User: How does this starting design, a 76-residue minibinder, sit on its target, a ribosomal protein eL8/eL30/eS12/Gadd45 domain-containing protein from Bacillales?

Target: MDKLYQLLGLAARAGKLVSGEEQVLRAIRSGRAFLVLISQDAAKNAAKKIADKCTYYQVPLSQAGSRRQLGRAVGKGERVVVAVVDPGFSRLMRNRIRVTDGGD

Starting binder: SREELEEEIREVERYAERARRQRRRFARKILEIQAQGAFASPEVQRRYRHATRQYRLLTLVLDLYEEELEELRAQQ

Predicted starting complex, target first:
Amino acid sequence: MDKLYQLLGLAARAGKLVSGEEQVLRAIRSGRAFLVLISQDAAKNAAKKIADKCTYYQVPLSQAGSRRQLGRAVGKGERVVVAVVDPGFSRLMRNRIRVTDGGD
Amino acid sequence: SREELEEEIREVERYAERARRQRRRFARKILEIQAQGAFASPEVQRRYRHATRQYRLLTLVLDLYEEELEELRAQQ
């Protein structure tokens, strides 16, 4: 988990993340999302909506920490969901987590 | 399978090569700014800081790709 958060920080600094439900859903629908991370404490309705879209568009999805941990990793306040918009960062992060089948 | 592993290695090699190309691009920007002389304007200074930060970031990213390749190649 610590390495995942380091990678998220690097990806944020490289401009390769989007965060927030609206931005993430847009990235999923447009084919820009290569991995979606959702906090373990996301509301069930929000988690279901994101999970359904990841399944439909075949985007890998994983749970990652609390919303505070996710927000801290990306250099912001609390964040419930982020999307990785770069395939290389997605590859590096997937080695540190298990993802649900949404694209491979 | 061995075929899947070889494909994963090639995939990560492609990502590493893209990162090396981008790092060279930022290195060239740094040199161009230095050759123009002075950090006379705030804009030039911002471009220099950005290029330097991106170069350093890509160096860290390349280290991670090389570590990944080492792990994949050890599975062959």

Advisor: The structures and binding outcomes here are all computed, not measured. Two binder helices lie against a mostly helical patch. On helix 1, E8 and E11 form salt bridges with target R91, while Y15 rests on target P87 and G88. On helix 2, L57 meets target L10, R13 and A14, and V61, L64 and Y65 together cover target G88, F89 and L92. Binder E68 pairs with target R91 and hydrogen-bonds to N95.

User: Taking that as the reference, what does L to V at binder position 57 do?

Advisor: Predicted affinity rises, and this becomes the reference. Valine keeps leucine's contacts with target L10, R13 and A14, while binder L60 gains packing against target L10, and binder E68 against target R91. The shorter side chain may let helix 2 settle closer.

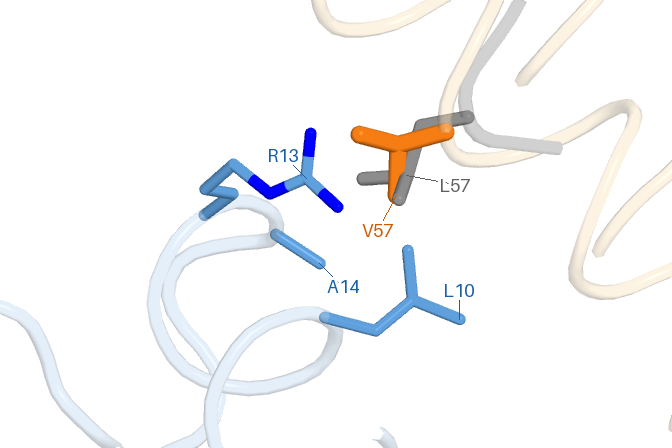
L to V at position 57 beside target L10, R13 and A14, with the old side chain gray, the new one orange and target residues blue. Only one of the repeated predictions is pictured each time, with dashes for its possible hydrogen bonds; the discussion ignores those that don't recur across predictions.

User: What about Y to D at position 15?

Advisor: The modelled interaction gets weaker. Tyrosine covers target P87, G88 and R91; aspartate keeps G88 and forms a salt bridge with R91, but leaves P87. Binder E8 also loses its bridge to R91, so the new charge pair seems a poor trade.

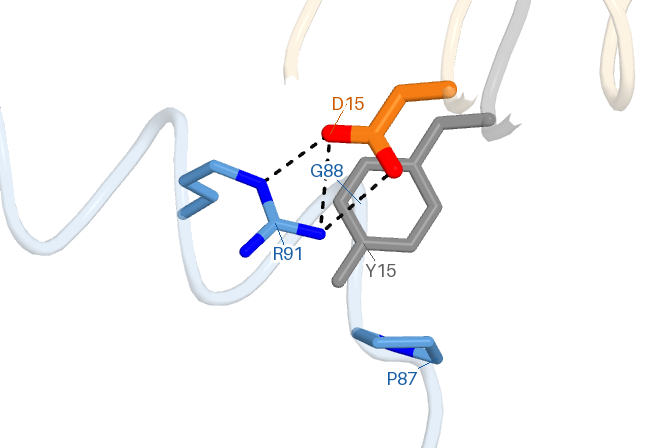
Y to D at position 15, with target P87, G88 and R91.

User: And Y to L at position 15?

Advisor: Predicted affinity holds about steady, so the reference stays. Leucine touches target G88 and R91 but not P87, and binder R18 gains a salt bridge with target D86. Nonpolar bulk, perhaps helped by that bridge, appears to stand in for the ring.

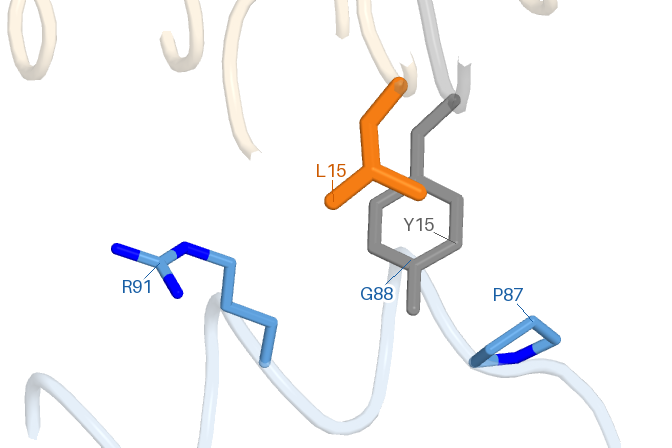
Y to L at position 15, near target P87, G88 and R91.

User: How does Y to R at position 15 fare?

Advisor: It is expected to reduce affinity sharply. No reliable pose emerges, so the new contacts are unknown. Replacing a ring that rests on target R91 with another positive charge plausibly causes repulsion.

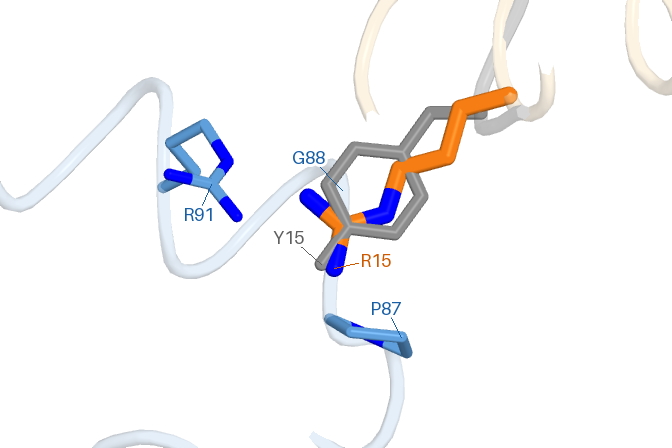
Target P87, G88 and R91 around Y to R at position 15.

User: On helix 2, what happens with L to F at position 60?

Advisor: Predicted affinity falls steeply. Leucine lies against target L10, whereas the phenylalanine variant cannot be placed with confidence. The rigid ring may be too large for this spot.

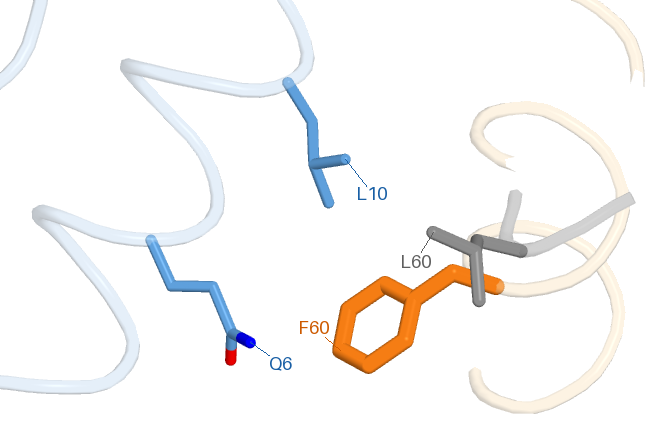
L to F at position 60, with target Q6 and L10.

User: Suppose a round combines E to R at position 11, R to W at position 18 and Q to V at position 54.

Advisor: The modelled interface deteriorates badly, leaving no dependable pose. In the reference, binder E11 pairs with target R91, binder Q54 hydrogen-bonds to the backbone of target R13, and binder R18 has no steady partner. Charge reversal or the loss of glutamine's amide could hurt, but their effects cannot be separated.

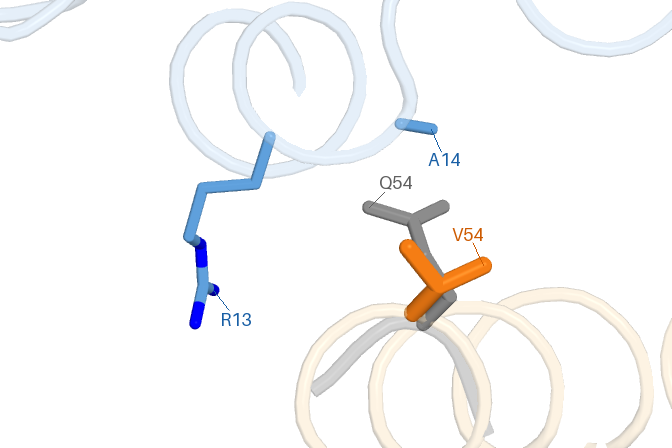
Q to V at position 54, overlaid on the earlier pose beside target R13 and A14.

User: What about Y to F at position 15, R to Y at position 18 and V to W at position 61?

Advisor: The modelled interaction gets much weaker, and the binder's placement is uncertain. Binder V61 fits against target L10 and F89 in the reference, where tryptophan might crowd the interface, though this round isolates none of the edits.

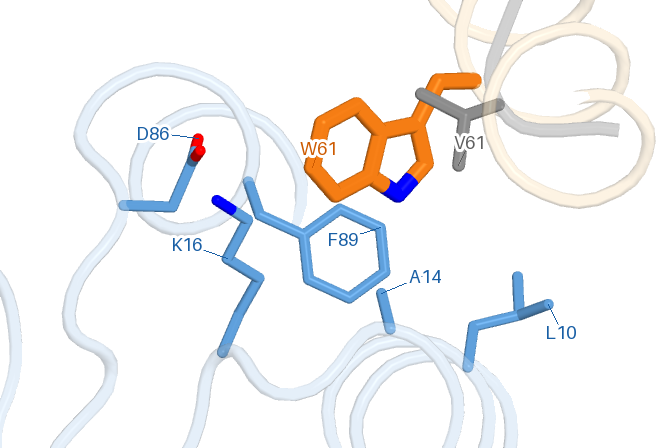
V to W at position 61, with target L10, D86 and F89.

User: And Y to S at position 15, V to I at position 57 and Y to I at position 65?

Advisor: Predicted affinity falls. Binder I57 keeps valine's partners, but S15 only grazes target L92 and N95, and binder I65 holds target L92 without G88. The pose shifts, and binder E8, E11 and V12 lose their contacts with target R91. The two rings may help hold the helices in register.

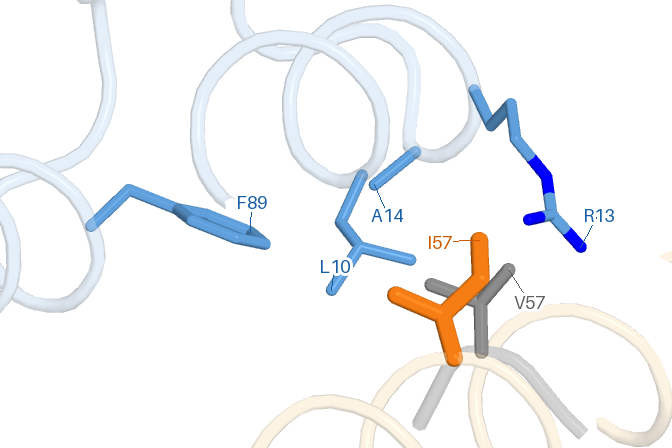
V to I at position 57, among target L10, R13, A14 and F89.

User: What does V to E at position 12 do?

Advisor: This edit is expected to reduce affinity. On helix 1, packing against target R91 gives way to a salt bridge, but binder E11 loses its own bridge, and binder L64 and Y65 lose packing on target L92 and G88, respectively. Another acid may merely compete for the same arginine.

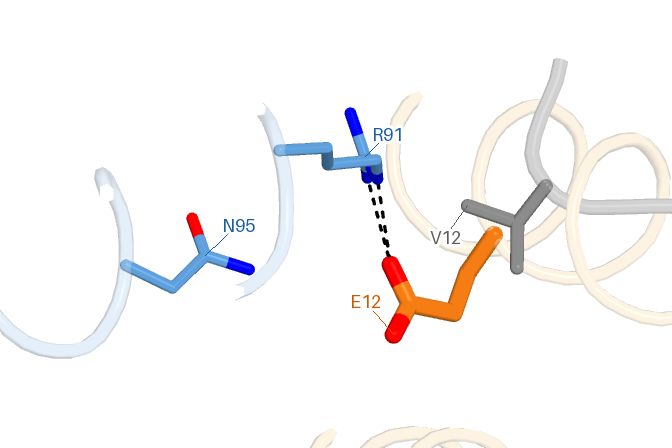
V to E at position 12, beside target R91 and N95.

User: How about Y to F at position 15, K to E at position 29 and V to L at position 61?

Advisor: The modelled interface improves, and all three edits enter the reference. Phenylalanine keeps target P87, G88 and R91, suggesting that tyrosine's hydroxyl is dispensable. Binder L61 touches target F89 but no longer L10, position 29 on helix 1 has no steady partner either way, and binder E68 loses its packing on target R91. These contacts do not explain the gain.

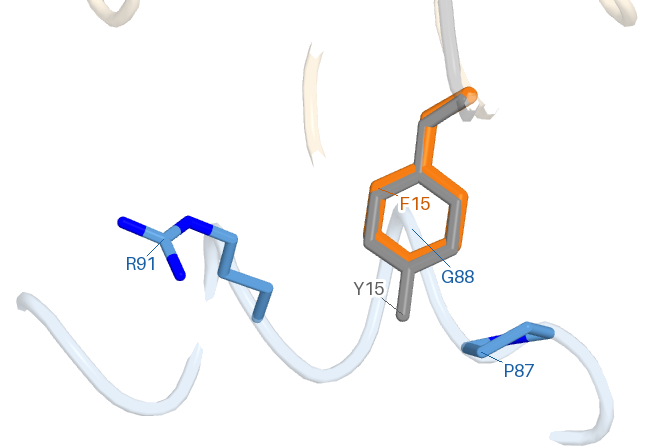
Y to F at position 15, against target P87, G88 and R91.

User: What follows from Q to N at position 22, L to N at position 58 and L to E at position 61?

Advisor: Together they are expected to enhance affinity, and the variant becomes the reference. Positions 22 and 58 make no lasting target contact before or after. Binder E61 still lies against target F89, despite the nearby negative charge of D86. Binder R18 gains a salt bridge with that aspartate, and binder Y65 a hydrogen bond to the backbone of target G88. Those links may outweigh the repulsion, though no single edit can be credited.

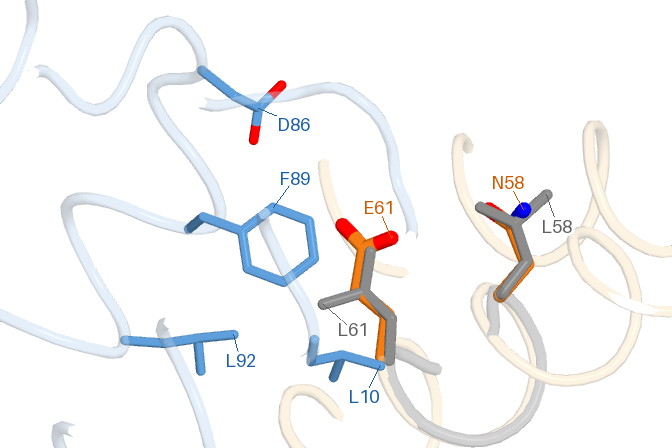
L to E at position 61 and L to N at position 58, with target L10, D86, F89 and L92.

User: From there, what about E to Y at position 68?

Advisor: Predicted affinity falls sharply. Glutamate, on helix 2, packs against target R91, pairs with its charge and hydrogen-bonds to N95. Tyrosine instead meets target L92 in a different pose, suggesting that the acid anchors the binder's orientation.

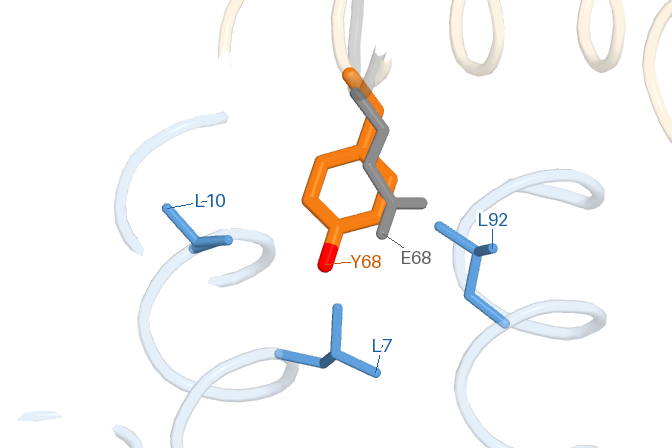
E to Y at position 68, with the old binder overlaid on the new pose near target L7, L10 and L92.

User: And E to I at position 61?

Advisor: The modelled interaction gets far weaker. Isoleucine keeps target F89 and removes the like-charge pairing with D86, yet binder V57 loses target L10 and binder Y65 loses its hydrogen bond to target G88. Glutamate may support the surrounding geometry in a way its own contacts do not reveal.

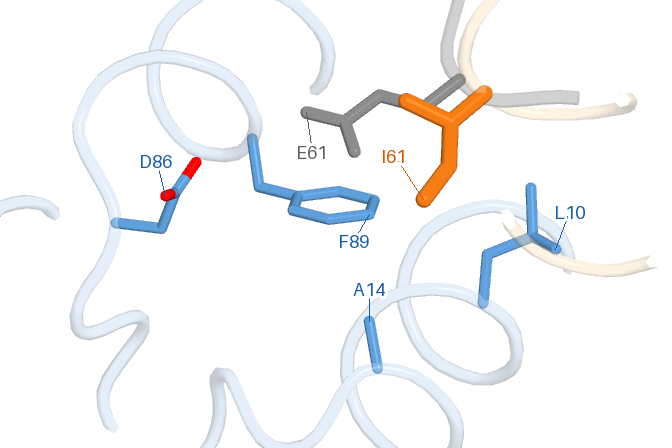
E to I at position 61, near target L10, A14, D86 and F89.

User: What of E to L at position 11, F to D at position 15 and E to Y at position 68?

Advisor: The modelled interface deteriorates greatly. Binder L11 packs against target R91, which E11 only brushes in the reference, and binder D15 pairs with R91 but gives up P87. Binder Y68 rests on target L92 and N95 without glutamate's polar links. Binder E8 and V12 also lose their hold on R91, and the Y65 hydrogen bond goes. The new contacts apparently cannot replace that network.

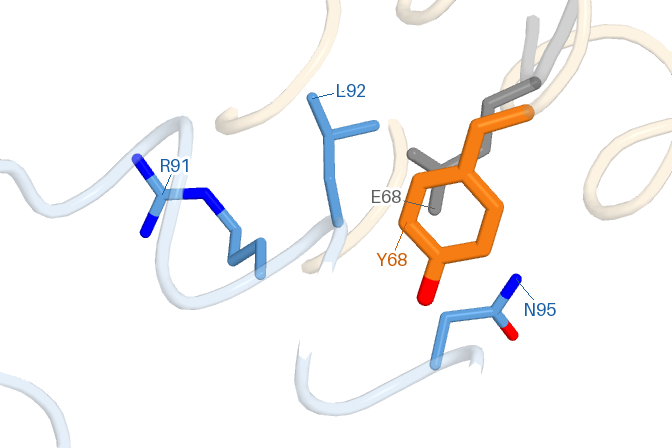
E to Y at position 68, with target R91, L92 and N95.

User: How do E to G at position 11, R to M at position 18 and E to K at position 61 fare?

Advisor: They are expected to reduce affinity substantially. Binder K61 keeps target F89 and takes over the D86 salt bridge from binder R18, while G11 and M18 have no steady partners. Binder V57 trades target L10 for F89, and binder V12 and Q54 lose target R91 and R13, respectively. Glycine may also loosen helix 1, so the cause is unresolved.

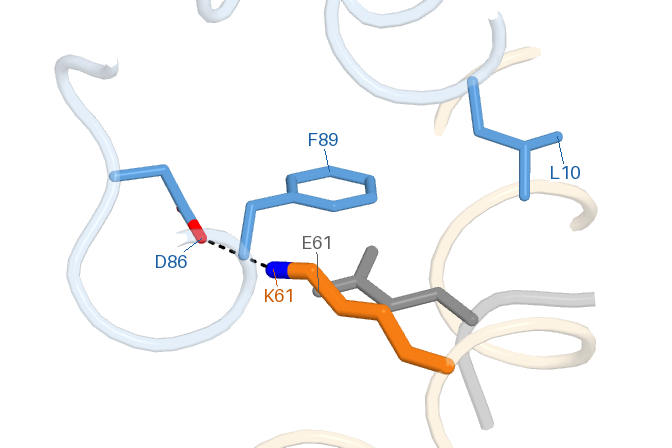
E to K at position 61, beside target L10, D86 and F89.

User: What about E to A at position 11, F to A at position 15 and Y to L at position 65?

Advisor: Predicted affinity falls a long way, with no trustworthy pose. The edits remove both rings that cover target G88, along with the hydroxyl that bonds to its backbone. That is a plausible cause, though the edit at position 11 may contribute.

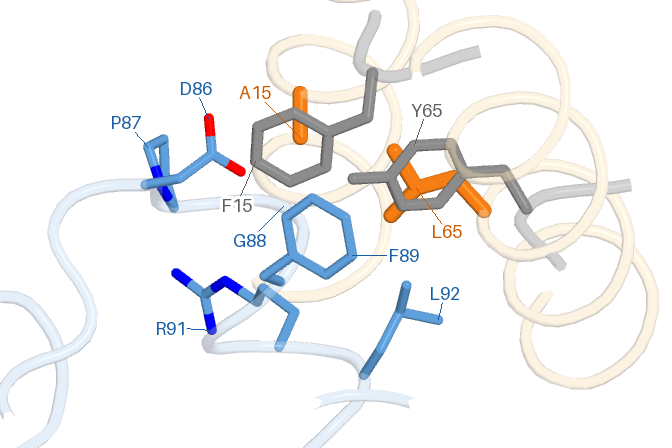
Y to L at position 65 and F to A at position 15, with target P87, G88, R91 and L92.

User: Which design is best overall, and what does this target want?

Advisor: The best is the reference from round 11, with predicted affinity far above the start. It carries F15, N22, E29, V57, N58 and E61.

Its sequence: SREELEEEIREVERFAERARRNRRRFAREILEIQAQGAFASPEVQRRYRHATRQYRVNTLELDLYEEELEELRAQQ

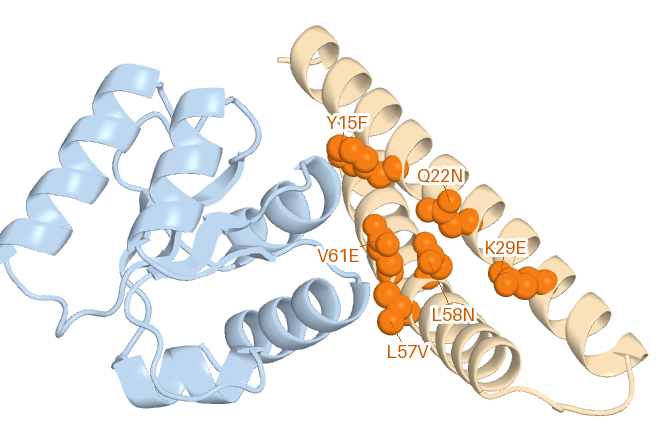
The whole final complex, with the target pale blue, the binder pale orange and side chains that differ from the start as orange spheres.

The predictions favor modest nonpolar side chains at binder positions 57 and 60 against target L10, with binder L64 on target L92 and binder Q54 bonding to the backbone of target R13. Over target G88, which has no side chain to shield its backbone, they favor a ring or leucine at binder position 15 and tyrosine at 65. Target R91 is best met by binder E8 and E68, with nonpolar V12 alongside. Near target D86 and F89, the favored arrangement has binder R18 and E61, despite the like charge.

They disfavor either charge at binder position 15, an extra acid at 12, phenylalanine at 60, isoleucine at 61 and tyrosine at 68. A new salt bridge brings no predicted gain in the variants where it displaces an existing one.